Scientist: Which surface of this RidA family protein does the nanobody cover?

Colleague: A patch spanning the N-terminal strand, a helix end and neighbouring loops.

Scientist: The target sequence is: MPVERINPKGMADPTGIVHIVRDKNTAYISGQVGRKPDGTLAGMDIRTQTQQVFENLKLALAAVHAGFGDITKTTIYLTDRTDLEGFRDVRNQYLTGELPASTLAFVLGLADPDMKVEVEATVAIPG

The starting nanobody is: QVQLQESGGGLVQAGGSLRLSCAAAGRTSDIDVTGWFRQAPGKEREFVGTMVWSTGSTYYADSVKGRFIISRDNAKNTVYLQMNSLKPEDTAVYYCAATVINRTTGRGKTYWGQGTQVTVSS

Colleague: Numbering is sequential along each chain, without an antibody scheme. All structures and binding outcomes here are computed, not measured. Each mutant is built on and compared with the template, the best design so far.

Scientist: V to T at binder position 33 and W to R at 53: keep or toss?

Colleague: Toss; predicted binding worsens. In CDR1, V33 rests against target A62 and H65, and threonine trades the H65 packing for a hydrogen bond. Position 53, in CDR2, makes no lasting contact either way. Nonpolar packing may suit 33 better, but neither substitution is isolated.

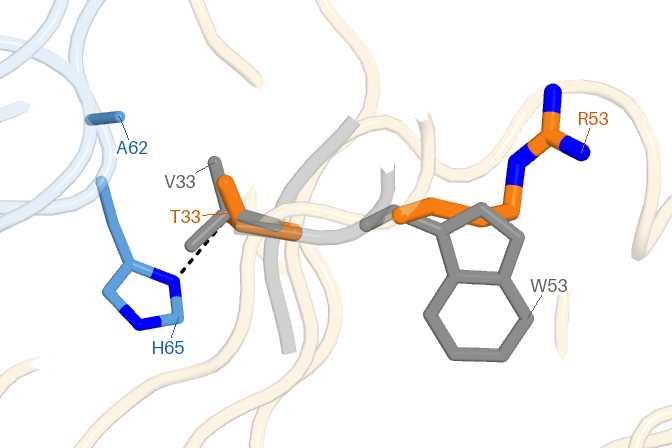
V to T at 33 and W to R at 53 with target A62 and H65, old side chains gray, new ones orange and target residues blue. Throughout, dashed lines are the polar contacts of just the one model drawn; only those that persist from model to model count as bonds in the text.

Scientist: Sort T to D at 34, Y to N at 59 and T to N at 105: stronger, weaker or unchanged?

Colleague: Much weaker, as modelled. In CDR2, Y59 lies against target I6, P8 and A63 and hydrogen-bonds to A63's backbone. The smaller asparagine keeps only P8, and binder T50 loses its hydrogen bond to target H65. Contacts at 34 and 105 are unchanged, so lost packing at 59 is a plausible cause.

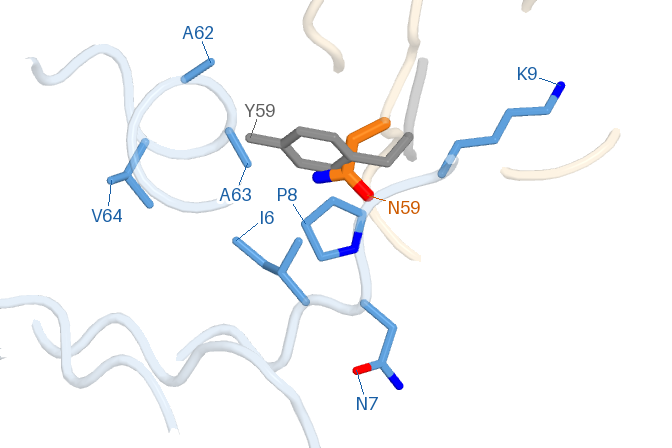
Y to N at 59, near target I6, P8 and A63.

Scientist: How do G to S at 35, A to S at 97 and R to Y at 107 alter the interaction?

Colleague: It is predicted to diminish greatly, with no reliable placement of the binder. Binder G35 and A97 only graze target H65, but R107, in CDR3, forms salt bridges with target D70 and E98. Tyrosine lacks the charge for those, which probably contributes.

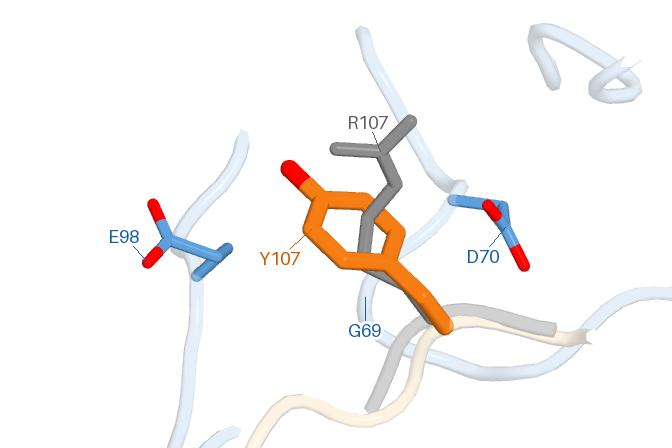
R to Y at 107, near target G69, D70 and E98.

Scientist: Could T to I at 50 and R to H at 107 cost the binder some grip?

Colleague: Yes, the predicted grip loosens sharply. Isoleucine replaces T50's hydrogen bond to target H65 with packing against A63 and H65. Histidine offers target D70 and E98 hydrogen bonds instead of salt bridges, and binder Y59 loses target A63. Either substitution could be responsible.

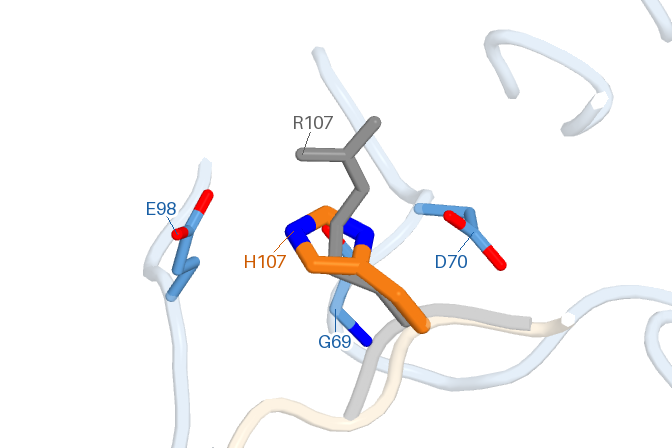
R to H at 107, near target G69, D70 and E98.

Scientist: T to Y at 34, Y to T at 59 and G to E at 108: keep or toss?

Colleague: Toss; computed binding is far worse, and no dependable complex emerges. The template's T34 brushes target H65, Y59 supplies broad packing, and G108's backbone bonds to target D70. Glutamate beside that aspartate might be repelled, though the effects can't be separated.

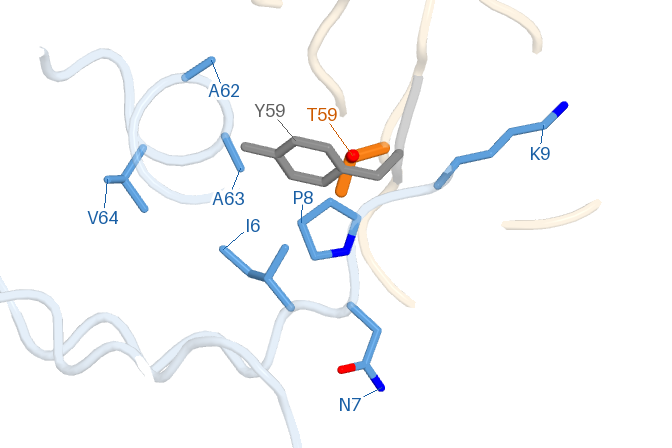
Y to T at 59, overlaid on the template's pose near target I6, P8 and A63.

Scientist: Sort G to Q at 106: stronger, weaker or unchanged?

Colleague: Stronger, by prediction, so this becomes the template. Glycine pairs backbone to backbone with target F68 and G69. Glutamine preserves that, packs against F68, T96 and G97, and hydrogen-bonds to T96's side chain and the backbones of Y94, T96 and G97. Its long amide side chain seems suited to this loop, outweighing binder Y59's lost bond to target A63.

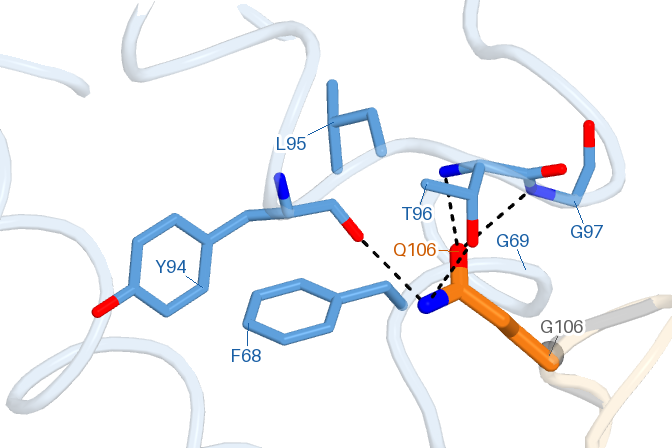
G to Q at 106, near target F68, Y94, T96 and G97.

Scientist: How do T to V at 50 and R to A at 107 alter the interaction?

Colleague: The modelled interaction is greatly diminished, leaving the binder's position uncertain. Valine lacks the hydroxyl that bonds to target H65, and alanine cannot form salt bridges with D70 and E98. Both losses may matter.

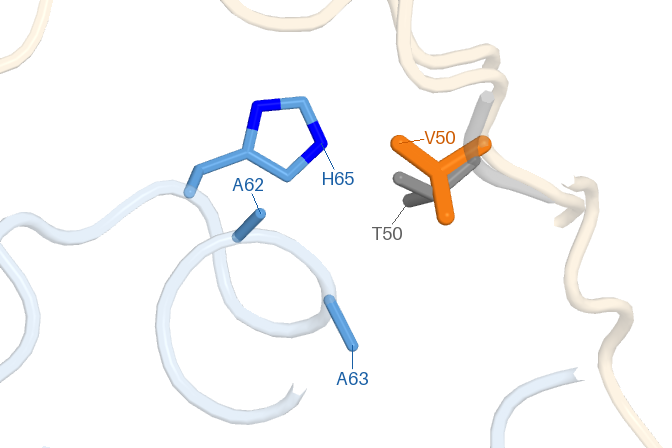
T to V at 50, overlaid on the template's pose near target A62, A63 and H65.

Scientist: Could Y to I at 59, T to R at 104 and G to A at 108 cost some grip?

Colleague: No, the predicted grip tightens, and all three enter the template. Position 59 now packs against target P8 and A63 instead of I6 and P8. Alanine keeps the backbone bond to target D70 and adds contact with A66, while 104 still only skims T96 and G97. Binder V52 and I101 lose packing against target A62 and A66, respectively. The new nonpolar contacts may compensate, but no single substitution can take the credit.

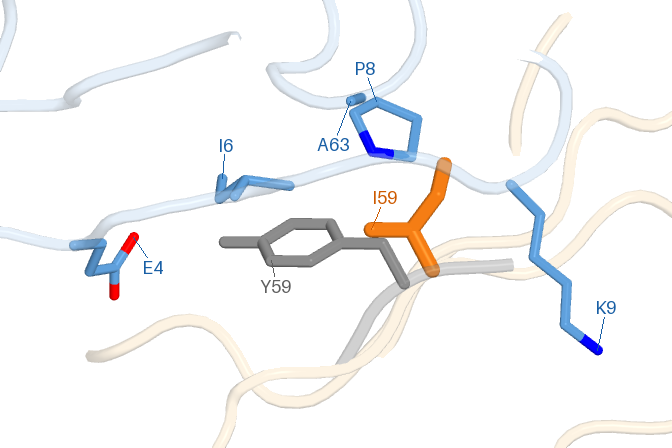
Y to I at 59, near target I6, P8 and A63.

Scientist: V to F at 52: keep or toss?

Colleague: Toss; expected binding worsens. This CDR2 valine hardly reaches target L59 and A62, whereas phenylalanine packs against both. The contacts don't explain the decline.

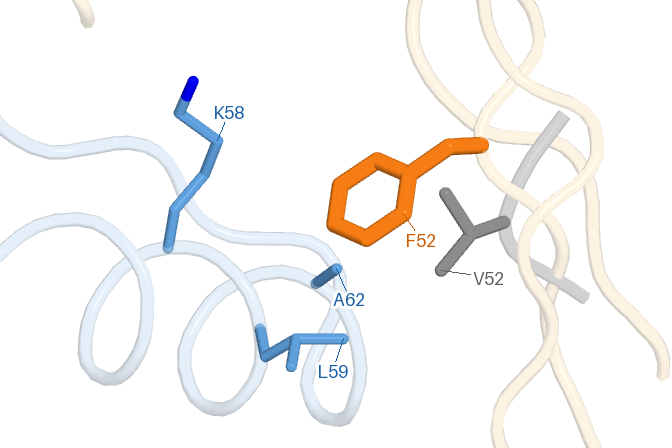
V to F at 52, near target K58, L59 and A62.

Scientist: Sort Q to Y at 106: stronger, weaker or unchanged?

Colleague: Far weaker, as predicted. Tyrosine retains the backbone pairing and packing against target F68 and T96, but loses glutamine's hydrogen bonds to Y94, T96 and G97, and the G97 packing. Bulk apparently cannot replace that polar network.

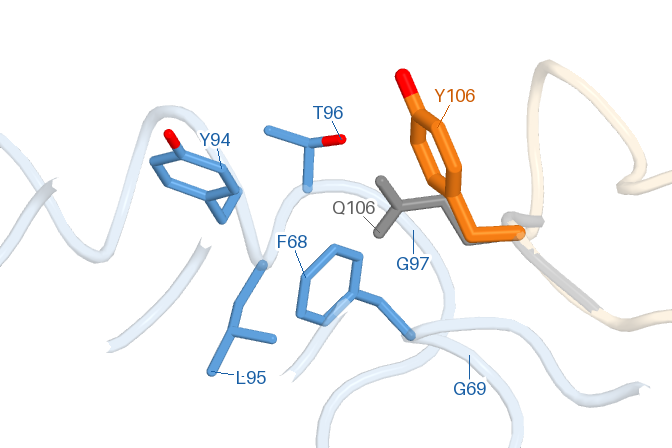
Q to Y at 106, near target F68, Y94, T96 and G97.

Scientist: How does I to K at 101 alter the interaction?

Colleague: It is greatly diminished in the prediction. Both side chains touch target G67 from CDR3, so the contacts offer no explanation. A charge may be poorly accommodated there.

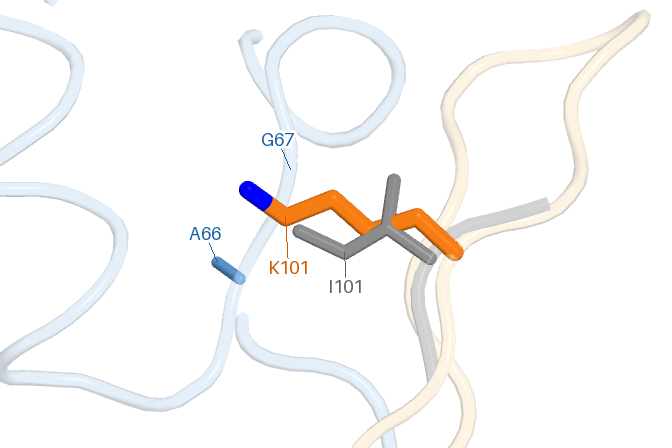
I to K at 101, near target A66 and G67.

Scientist: Could T to H at 50 cost some grip?

Colleague: Yes, the modelled grip loosens greatly. Histidine still hydrogen-bonds to target H65 and adds packing there and at A63. However, binder E44, F47 and I101 lose contacts with target M1, E4 and G67, respectively, suggesting that the larger ring shifts the interface.

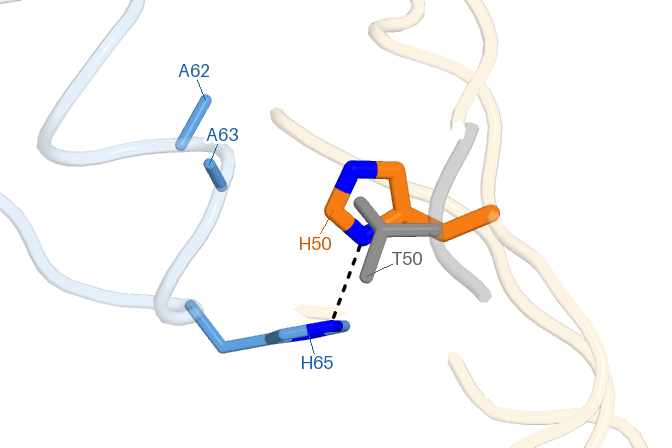
T to H at 50, near target A62, A63 and H65.

Scientist: R to M at 107 and A to F at 108: keep or toss?

Colleague: Toss; predicted binding falls steeply, without a trustworthy arrangement. Methionine cannot reproduce arginine's salt bridges to target D70 and E98, and phenylalanine may be too large where alanine meets A66.

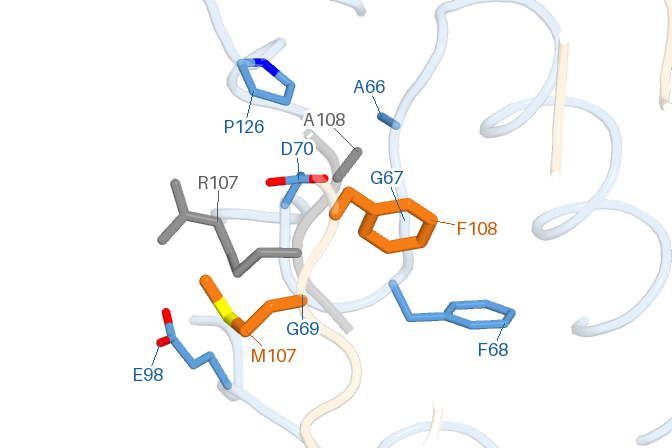
R to M at 107 and A to F at 108, overlaid on the template's pose near target A66, D70 and E98.

Scientist: Sort V to Q at 33 and T to L at 105: stronger, weaker or unchanged?

Colleague: Much weaker, as computed, and the new contacts are uncertain. Glutamine is longer and more polar than the valine against target A62 and H65. Leucine might disturb threonine's packing and backbone pairing with target E98. Either could contribute.

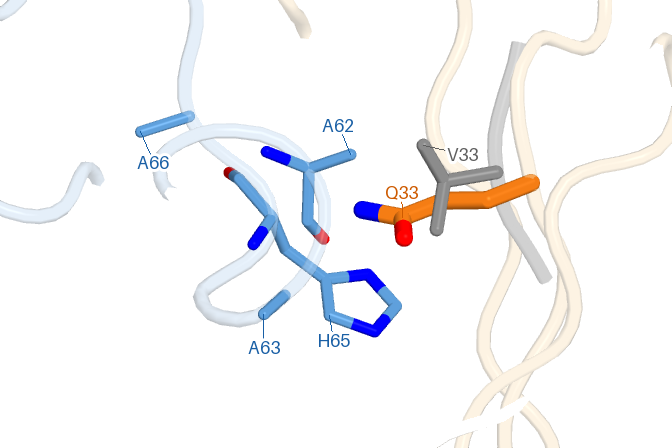
V to Q at 33, overlaid on the template's pose near target A62 and H65.

Scientist: How do T to Q at 105 and R to F at 107 alter the interaction?

Colleague: It is predicted to diminish sharply, with no convincing complex. Both template residues engage target E98, and arginine also pairs with D70. Losing the positive charge is again a likely factor.

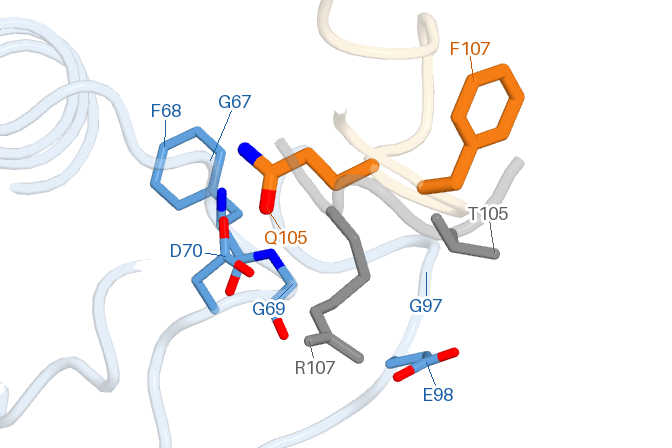
T to Q at 105 and R to F at 107, overlaid on the template's pose near target D70 and E98.

Scientist: Could V to P at 33 and S to D at 57 cost some grip?

Colleague: No, the predicted grip tightens, and both are kept. Proline preserves valine's packing against target A62 and H65. In CDR2, the template's S57 has no stable contact, while aspartate bonds to the backbones of target K9 and G10 and touches L59. Its carboxylate plausibly suits those backbone amides. Binder V52 and I59 gain packing while F37, F47 and I101 lose contacts, so the benefit belongs to the pair.

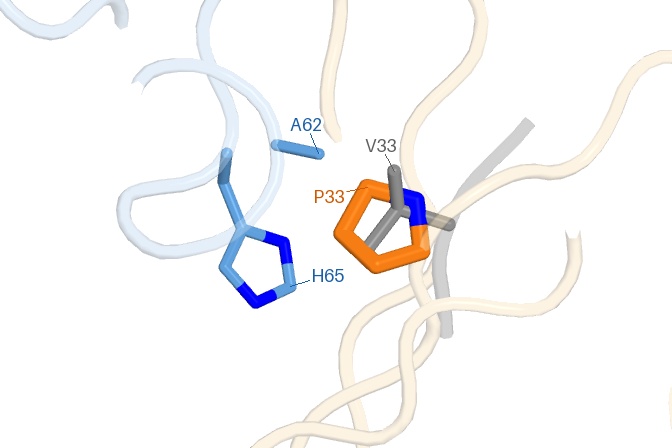
V to P at 33, near target A62 and H65.

Scientist: Which design is best overall?

Colleague: That mutant, predicted to bind far better than the start. It carries P33, D57, I59, R104, Q106 and A108: QVQLQESGGGLVQAGGSLRLSCAAAGRTSDIDPTGWFRQAPGKEREFVGTMVWSTGDTIYADSVKGRFIISRDNAKNTVYLQMNSLKPEDTAVYYCAATVINRRTQRAKTYWGQGTQVTVSS

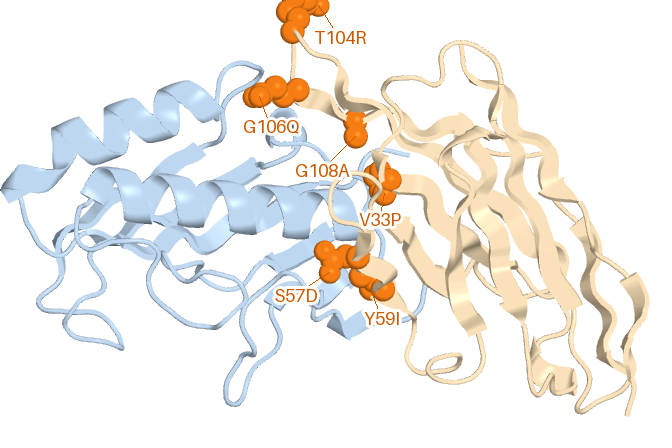
The final complex, target pale blue and binder pale orange, with side chains that differ from the start as orange spheres.

Scientist: What does this target want from a binder?

Colleague: In CDR3, the predictions favor glutamine at 106 for the target loop around T96, arginine at 107 for acidic D70 and E98, and a small residue such as alanine at 108. Every mutant lacking that arginine fares far worse, though each carries other substitutions. Around target H65, they favor threonine at binder position 50 and a compact nonpolar residue at 33. Toward the target's N-terminus, combined substitutions point to aspartate at 57 and a hydrophobic side chain at 59. They argue against aromatic rings at 50, 52 or 106 and lysine at 101, even where local contacts persist or grow.